Client: Which surface of the target is the binder meant to cover? The target is a VOC domain-containing protein from bacteria, possibly one domain of a longer chain, and the binder is a nanobody. Residues are numbered sequentially along each chain as shown.
Target sequence: MNVQGFHHVAIQARDIERVTAFYRDLLGFPELARHPRPDGTLRSIWVGVPGGGFLAIEASSGEPEGRPFRHEHPGLLLLAFRIARSERDSVVSELTQAGVTLEHQTKWTVYVRDPEGNRVALSHHPED
Starting nanobody: QVQLVESGGGSVQAGGSLRLSCVASGDTFSINLMGWFRQAPGKEREGVAALNTRSGSTYYADSVKGRFTVSLDNAKNTVYLQMNSLKPEDTALYYCAALVGRSYLYLDPSIYDYWGQGTQVTVSA

Co-folded model of the target and the binder:
């Protein structure tokens, strides 16, 4: 078996335009595609992830469900994206100026949430 | 630096239309977002409509969806707000705003760096 890397990650969102704007317009991920349903409403939007693969943002008809972070609940914990160590301060400044709450920071990593409440990290680990 | 000048405000009866213009000057190629905001007497400034200058994507407050349209003329560095089916509750001072940085909070006035002086819109019952 010769796995070659991430093909994509999919997340669900009630408002796919708003969630897409976080990744596309704030994080700078290029929009790759829009996929309409037969009735013309959007089913999904795909955004490219630097380094390979893409994020698929899928429309959901389910009930909204915001949950606090709980490390005790097994499952997907976060999406972490790479940044350069030299960009740490500018990334923190850009997030703050954009109105994003920094929920937590470590020596290497900044933790935020997307508009659907998914945990997102920007990390330069292990660079000091 | 960026300067913004609004025009096109005025008085109109309910059901009427107005078109606001905002001309940007200075370092305009750096602008990523342009937005329209409004403030009625005694109220907080609120987002009305916004446009991402790179993608052309548009965003609207629920109270104006289907009635207002934001658009951009890149050749003139001008953003427009077409306001149709106007209601007395649309009466406010309308501001143009611009952001050079990045954000996804298009209708939040706190993220915008540059502001115009405003143009008054008055809608009579």
């Amino acid at each position: 078996m010769n796995v070659q890397g991430f093909h994509h990650v999919a997340i669900q969102a009630r408002d796919i335009e708003r969630v897409t704007a976080f990744y596309r317009d704030l994080l700078g991920f290029p929009e790759l595609a829009r996929h309409p349903r037969p009735d013309g409403t959007l089913r999904s939007i795909w955004v490219g992830v630097p380094g390979g693969g893409f994020l698929a943002i899928e429309a959901s008809s389910g009930e909204p469900e915001g949950r606090p972070f709980r490390h005790e609940h097994p499952g997907l914990l976060l999406l972490a994206f790479r940044i350069a160590r030299s960009e740490r301060d500018s990334v923190v400044s850009e997030l703050t100026q954009a109105g994003v709450t920094l929920e937590h920071q470590t020596k290497w990593t900044v933790y935020v949430r997307d508009p659907e409440g998914n945990r997102v990290a920007l990390s330069h680990h292990p660079e000091d | 630096q960026v300067q913004l000048v609004e025009s096109g405000g005025g008085s109109v009866q309910a059901g009427g239309s107005l078109r606001l213009s905002c001309v940007a000057s200075g370092d305009t190629f750096s602008i990523n977002l342009m937005g329209w905001f409004r403030q009625a007497p005694g109220k907080e400034r609120e987002g009305v409509a916004a446009l991402n200058t790179r993608s052309g994507s548009t965003y609207y407050a629920d109270s104006v969806k289907g009635r207002f349209t934001v658009s951009l003329d890149n050749a003139k560095n001008t953003v427009y707000l077409q306001m149709n089916s106007l209601k007395p509750e649309d009466t406010a001072l309308y501001y143009c705003a611009a952001l050079v940085g990045r954000s996804y909070l298009y209708l939040d006035p706190s993220i915008y760096d540059y502001w115009g002086q405003g143009t008054q819109v008055t809608v009579s019952a």

Consultant: The patch is built mainly from two helical stretches of the target. One runs from Glu17 to Leu27 and the other includes Glu94, Gln97 and Ala98. Arg34 comes from a strand, while Gly28, Pro30, Glu31, Val100 and Pro115 sit in loops. The surface is mixed: Ala21, Phe22, Leu26, Val100 and Pro115 are greasy, Arg18, Arg24 and Arg34 are positive, and Glu17, Asp25, Glu31 and Glu94 are negative. For the starting nanobody, the model does not settle on a reliable placement. Structures and outcomes alike are computed; no laboratory measurement of affinity supports them, so whether any design really binds is unknown.

Client: The starting nanobody is the first baseline. Trial 1 combines S55Y and S57D in CDR2 with S103G in CDR3. That adds an aromatic ring and a negative charge, and strips a small polar side chain. How does it fare?

Consultant: S55Y, S57D and S103G together are predicted to be deleterious, so the baseline stays as it is. The model places neither version reliably, so there are no trustworthy contacts to compare. The three edits arrive together, and the result cannot be pinned on any one of them.

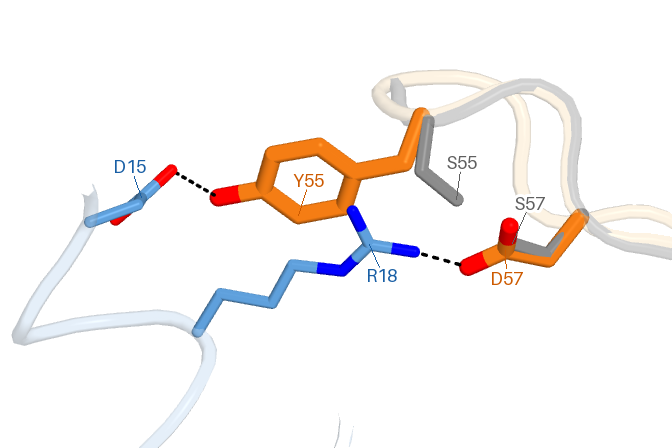
Close-up of S55Y and S57D with target residues Asp15 and Arg18, the old binder laid onto the new pose; old side chains are gray, new ones orange and target residues blue. Here and below, any dashes link polar atoms that lie close in one sampled model; a bond that most other predictions lack is treated as absent in the text.

Client: Trial 2 makes I111H, near the far end of CDR3. A greasy, branched side chain gives way to a polar ring. What happens?

Consultant: Predicted binding is weaker with I111H, and the edit is not carried forward. Neither Ile111 nor His111 has a dependable position against the target. The loss of a hydrophobic side chain is a possible reason, but no contact confirms it.

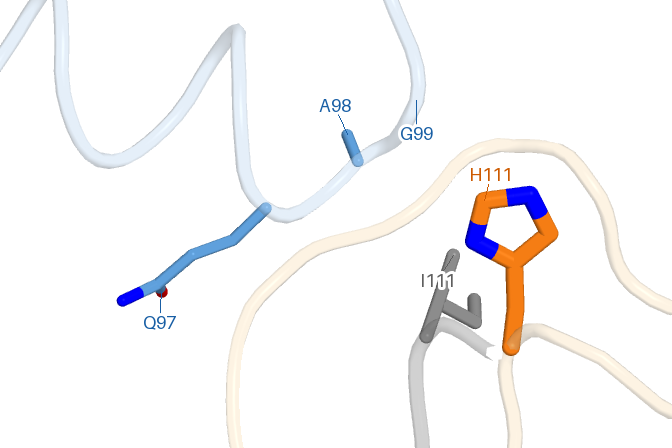
Close-up of I111H, with target residues Gln97, Ala98 and Gly99 drawn.

Client: Trial 3 makes Y106P, in the middle of CDR3. It removes an aromatic ring with a hydroxyl and puts in a rigid residue. Does the loop tolerate that?

Consultant: The prediction says no: Y106P is harmful, and the starting nanobody remains the baseline. The model is unsure of the placement before and after the edit. Proline lacks the aromatic ring and restricts the backbone, so either change could plausibly hurt, though the contacts cannot say which.

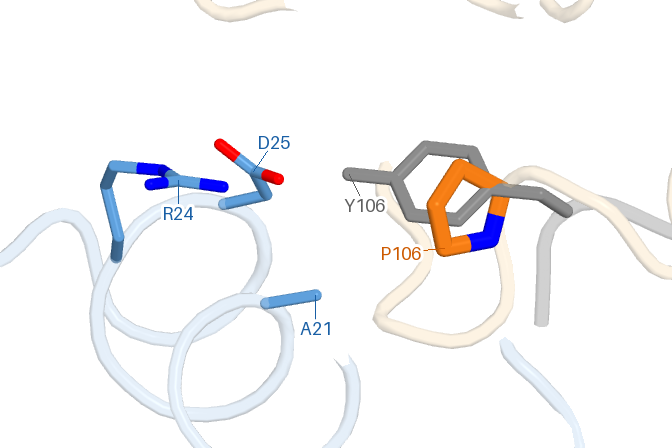
Close-up of Y106P, with target residues Ala21, Arg24 and Asp25 drawn.

Client: Trial 4 turns to R102S, early in CDR3, trading a long positive side chain for a short neutral one. Is the arginine needed?

Consultant: R102S is predicted to be deleterious, and the baseline does not change. No reliable contact is available for Arg102 or Ser102 here. The likely cost is the loss of reach and positive charge, since serine supplies neither.

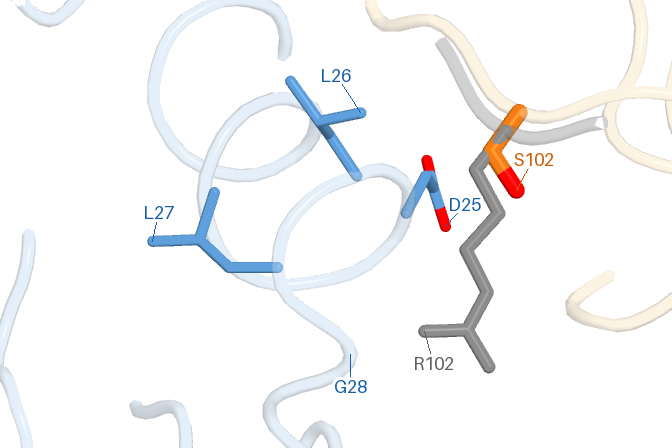
Close-up of R102S, with target residues Asp25, Leu26, Leu27 and Gly28 drawn.

Client: Trial 5 changes three CDR3 positions at once: R102Q, Y104V and Y106L. A charge disappears, and two aromatic residues become aliphatic. What is the verdict?

Consultant: With R102Q, Y104V and Y106L in place, predicted binding is weaker, so all three are dropped. Again the model gives no firm placement on either side of the comparison. Losing two aromatic rings and a charge may reduce what the loop can offer, but the trial does not separate the edits.

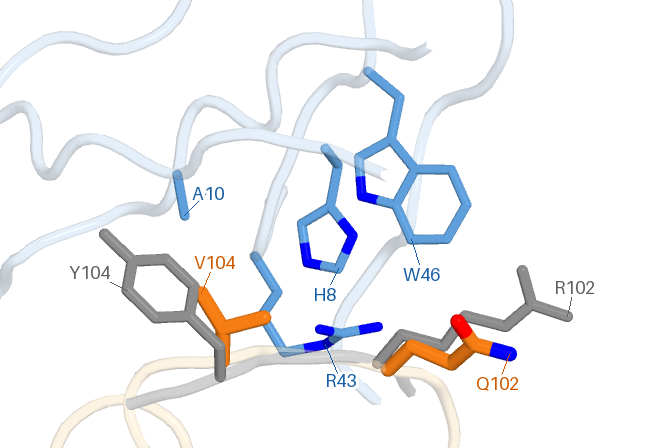
Close-up of R102Q and Y104V with target residues His8, Ala10, Arg43 and Trp46, the old binder laid onto the new pose.

Client: Trial 6 brings back S55Y and S57D, this time with L105D in CDR3 and with Ser103 left alone. The baseline is still the starting nanobody. Does the new combination differ from trial 1?

Consultant: It does: S55Y, S57D and L105D together are predicted to be beneficial, and all three enter the baseline. The model now commits to a placement. Tyr55 packs against the target's Arg24, Asp57 forms salt bridges with Arg24 and Arg34, and Asp105 forms one with Arg18. Asp57 also lies close to Glu31, a like charge that probably works against it. Negative side chains facing target arginines offer a sensible explanation. L105D is the new ingredient relative to trial 1, but S103G is also absent, so L105D does not earn sole credit.

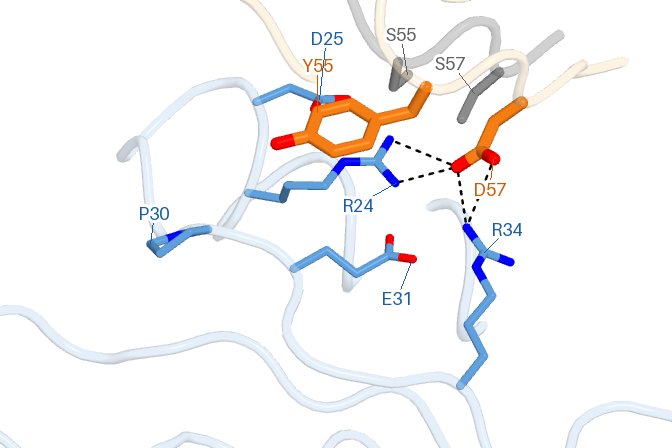
Close-up of S55Y and S57D, with target residues Arg24, Asp25, Pro30, Glu31 and Arg34 drawn.

Client: Trial 7 makes Y104G on that baseline, removing an entire aromatic side chain from the middle of CDR3. How much does it matter?

Consultant: A great deal: Y104G is predicted to be strongly harmful, and Tyr104 stays. In the baseline, Tyr104 packs against Ala21, Phe22, Leu26, Val100 and Pro115 of the target. With Gly104 the model loses its confidence in the placement. Glycine has no side chain to cover that greasy patch, which likely accounts for the drop.

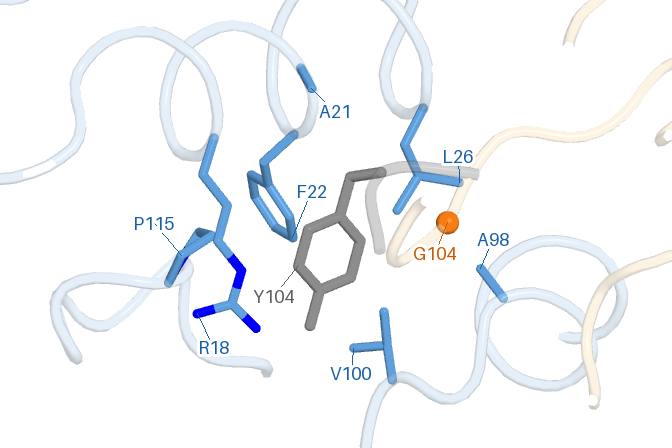
Close-up of Y104G with target residues Phe22, Leu26, Val100 and Pro115 among those drawn, the variant laid onto the earlier design's pose.

Client: Trial 8 makes S103R, next door in CDR3. A small side chain becomes long and positive. Could it find a partner?

Consultant: Predicted binding is far weaker with S103R, so the baseline keeps Ser103. That serine only grazes Ala21, Asp25, Leu26 and Ala98 of the target, and the arginine variant has no reliable placement at all. The added bulk is probably hard to accommodate at this spot.

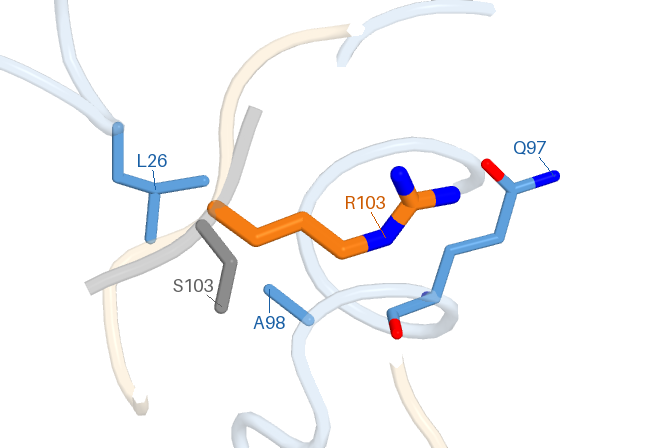
Close-up of S103R with target residues Leu26, Gln97 and Ala98, the variant laid onto the earlier design's pose.

Client: Trial 9 combines Y55W in CDR2 with S103P and Y106H in CDR3. One aromatic ring grows, a small residue becomes rigid, and a tyrosine becomes a histidine. What does the prediction say?

Consultant: Y55W, S103P and Y106H together are predicted to be severely deleterious, and none is kept. Before the edits, Tyr55 packs against Arg24, Ser103 makes light contact, and Tyr106 packs against Ala21 and hydrogen-bonds to Asp25. Afterward, none of these positions can be placed reliably. Proline may stiffen the loop unfavorably, but the trial cannot show which edit does the damage.

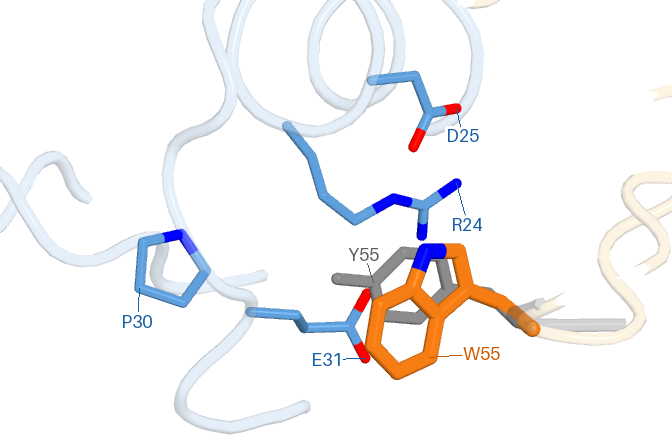
Close-up of Y55W with target residues Arg24, Asp25, Pro30 and Glu31, the variant laid onto the earlier design's pose.

Client: Trial 10 joins D57Y and T58E in CDR2 with S103E in CDR3. One negative charge goes and two others appear. Does moving the charge work?

Consultant: No; D57Y, T58E and S103E are together predicted to be highly harmful, and the baseline stands. It has Asp57 in salt bridges with Arg24 and Arg34, while Thr58 lightly touches Glu17 and Ser103 grazes the helices. The edited version has no dependable placement. Removing the negative charge that faces two arginines is a likely contributor, though the three edits are not separated.

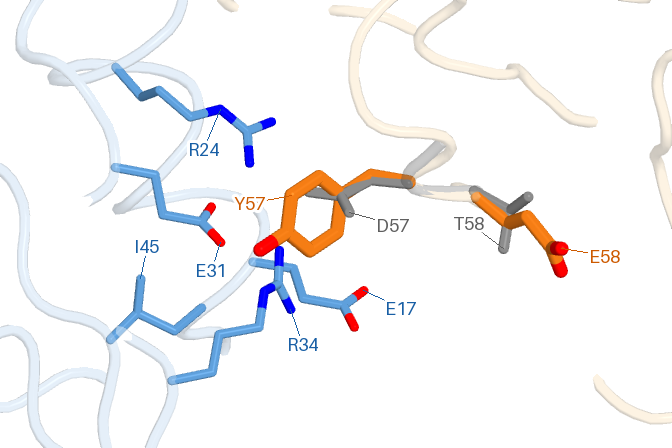
Close-up of D57Y and T58E with target residues Glu17, Arg24, Glu31 and Arg34 among those drawn, the variant laid onto the earlier design's pose.

Client: Trial 11 makes S103G by itself. It takes away the small polar side chain and leaves a more flexible backbone. Is that good or bad here?

Consultant: S103G is predicted to be helpful, and Gly103 joins the baseline. Curiously, the contacts look the same: both residues lightly touch Ala21, Asp25, Leu26 and Ala98. Glycine's small size may suit this close spot, but the listed contacts do not explain the gain.

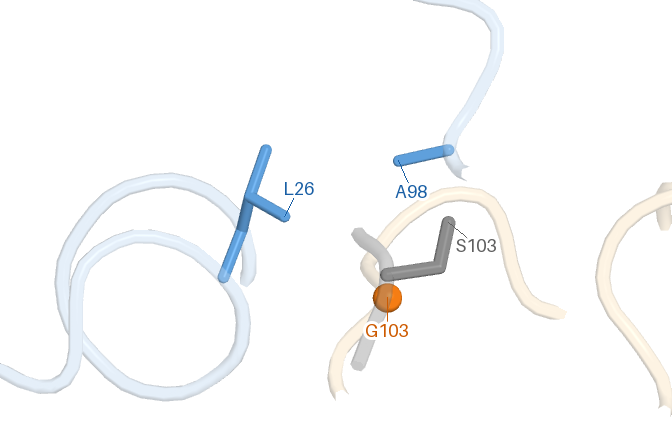
Close-up of S103G, with target residues Leu26 and Ala98 drawn.

Client: Trial 12 changes R102K, G103R and Y106F in CDR3. The first keeps its positive charge, the second adds one, and the third loses only a hydroxyl. Does this fare better than the harsher swaps?

Consultant: Predicted binding is much weaker with R102K, G103R and Y106F, so the baseline is unchanged. It has Arg102 packing against Leu26, Gly103 in light contact, and Tyr106 packing against Ala21 with a hydrogen bond to Asp25. No reliable placement survives the edits. Bulk at position 103 is a plausible culprit, in line with trial 8, but the other two changes could contribute.

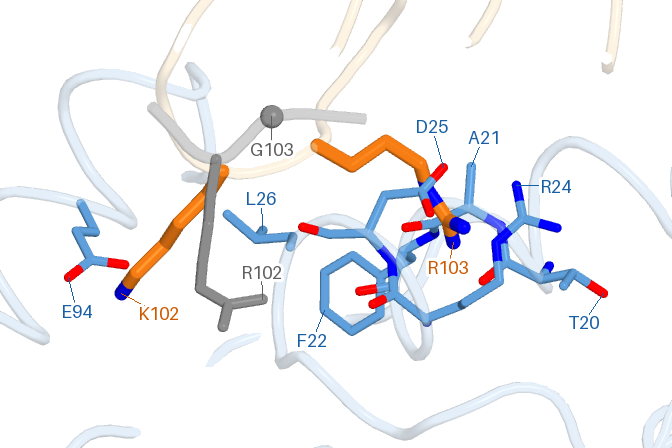
Close-up of R102K and G103R with target residues Ala21, Asp25, Leu26 and Glu94 among those drawn, the variant laid onto the earlier design's pose.

Client: Trial 13 makes Y106T alone, swapping a large aromatic for a small polar residue. Can threonine stand in?

Consultant: Not on this baseline: Y106T is predicted to be very deleterious, and Tyr106 is retained. The tyrosine packs against Ala21 and hydrogen-bonds to Asp25, whereas the threonine variant has no trustworthy placement. Threonine has a hydroxyl but no ring, so lost packing is the likelier cost.

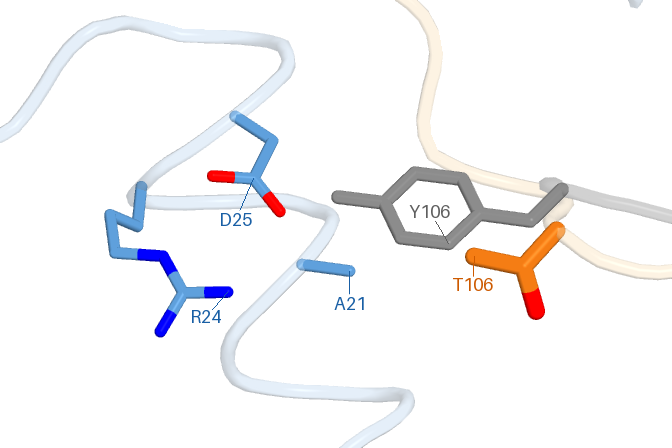
Close-up of Y106T, with target residues Ala21, Arg24 and Asp25 drawn.

Client: Trial 14 makes D113N, at the end of CDR3. The shape barely changes, but the negative charge is gone. Does it register?

Consultant: It does, and favorably: predicted binding is stronger with D113N, which becomes part of the baseline. Neither Asp113 nor Asn113 holds a steady contact with the target. Elsewhere, Tyr104 even loses its packing against Val100. The contacts therefore do not explain the improvement.

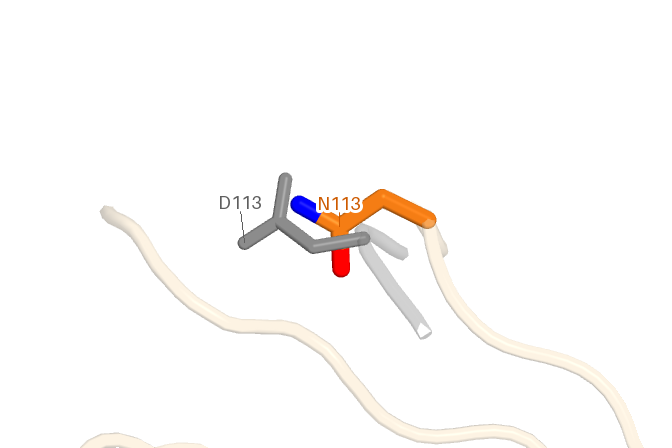
Close-up of D113N, with no target residue near enough to be drawn.

Client: Trial 15 returns to Y106T, now with M34F in CDR1 and D108N in CDR3, on the baseline that carries Asn113. Does the company change anything?

Consultant: The set of M34F, Y106T and D108N is predicted to be beneficial, and all three are carried forward. Positions 34 and 108 have no steady target contact before or after. Tyr106 gives up its packing on Ala21 and its hydrogen bond to Asp25, and Thr106 makes no steady contact instead. Tyr104 regains Val100, while Arg102 loses a salt bridge with Glu94. Y106T fails alone in trial 13, so its effect appears to depend on context. Whether M34F, D108N or the earlier D113N makes the difference is not isolated.

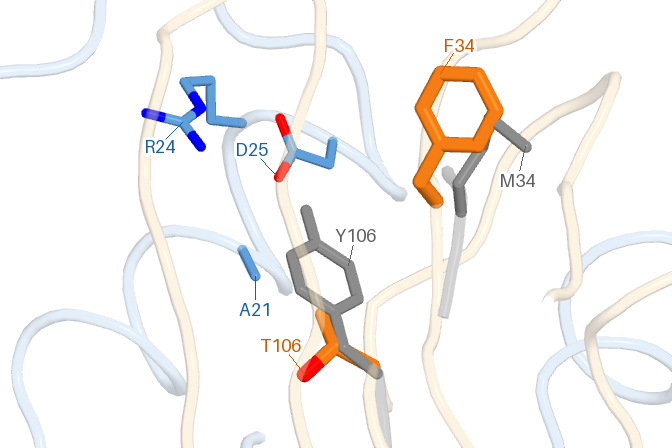
Close-up of M34F and Y106T, with target residues Ala21, Arg24 and Asp25 drawn.

Client: Trial 16 makes D105E in CDR3, keeping the negative charge on a slightly longer side chain. Is the charge enough?

Consultant: Apparently not: D105E is predicted to be harmful, and Asp105 remains in the baseline. Both residues form a salt bridge with the target's Arg18, so the contact itself does not separate them. The extra length of glutamate may fit less well.

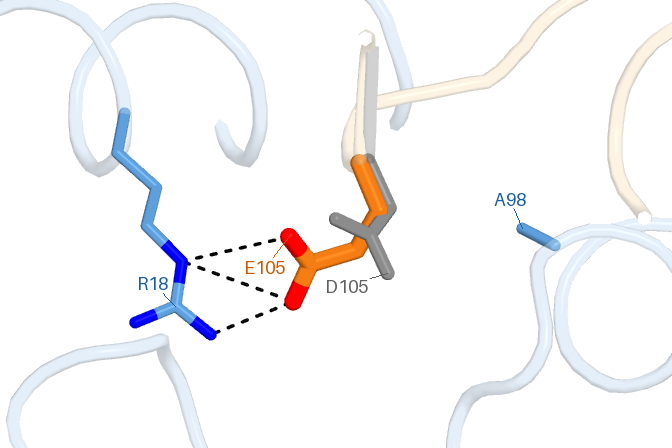
Close-up of D105E, with target residues Arg18 and Ala98 drawn.

Client: Trial 17 makes R102Y, replacing a flexible positive side chain with an aromatic one. Can a ring do the job?

Consultant: R102Y is predicted to be extremely deleterious, and the baseline keeps Arg102. The arginine side chain hydrogen-bonds to the backbone of Leu26 and packs against that same residue. The tyrosine version has no reliable placement. Tyrosine can also pack and hydrogen-bond in principle, so the loss of arginine's flexible, charged reach is only a tentative reason.

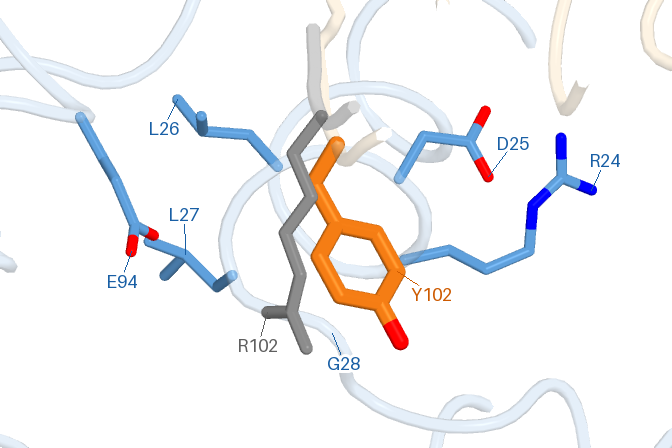
Close-up of R102Y, with target residues Asp25, Leu26, Leu27 and Glu94 among those drawn.

Client: Which design is the overall best, and how does it sit on the target?

Consultant: The best is the baseline after trial 15, carrying M34F, S55Y, S57D, S103G, L105D, Y106T, D108N and D113N. Its predicted binding is far stronger than that of the starting nanobody, and the model has moderate confidence in the interface.
Final nanobody: QVQLVESGGGSVQAGGSLRLSCVASGDTFSINLFGWFRQAPGKEREGVAALNTRYGDTYYADSVKGRFTVSLDNAKNTVYLQMNSLKPEDTALYYCAALVGRGYDTLNPSIYNYWGQGTQVTVSA

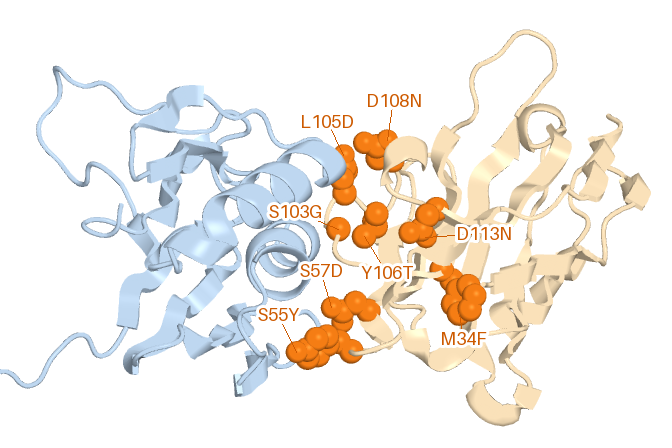
The whole final complex, with the target pale blue, the binder pale orange and the side chains that differ from the start shown as orange spheres.

Client: What does this target want from a binder?

Consultant: The predictions favor a greasy center ringed by matched charges. Tyr104 carries the center, packing on Ala21, Phe22, Leu26, Val100 and Pro115. An aromatic side chain is favored there, and glycine is a poor choice. Ile111 adds hydrophobic packing on Ala98, and histidine is disfavored at that position.

Around the center, the target's arginines call for negative partners. Asp57 faces Arg24 and Arg34, despite the nearby Glu31, and Asp105 faces Arg18. Aspartate is preferred to glutamate at 105, so charge alone is not sufficient. Tyr55 packs on Arg24 and Glu31, Tyr59 packs on Glu17, and Asn52 hydrogen-bonds to Asp25. Tyr55 and Asp57 are favored alongside Asp105, but their separate contributions remain untested.

Arg102 is best left alone: serine and tyrosine are each predicted to weaken binding, and the sets containing glutamine or lysine also do worse. Position 103 favors glycine on the improved baseline. Arginine is disfavored there, and sets bringing in proline or glutamate fare badly too.

Position 106 calls for caution. Threonine is harmful in one context and acceptable in another, so a contact that looks essential may be replaceable once its surroundings change. The gain from D113N, which touches nothing steadily, is a reminder that contacts do not account for every prediction.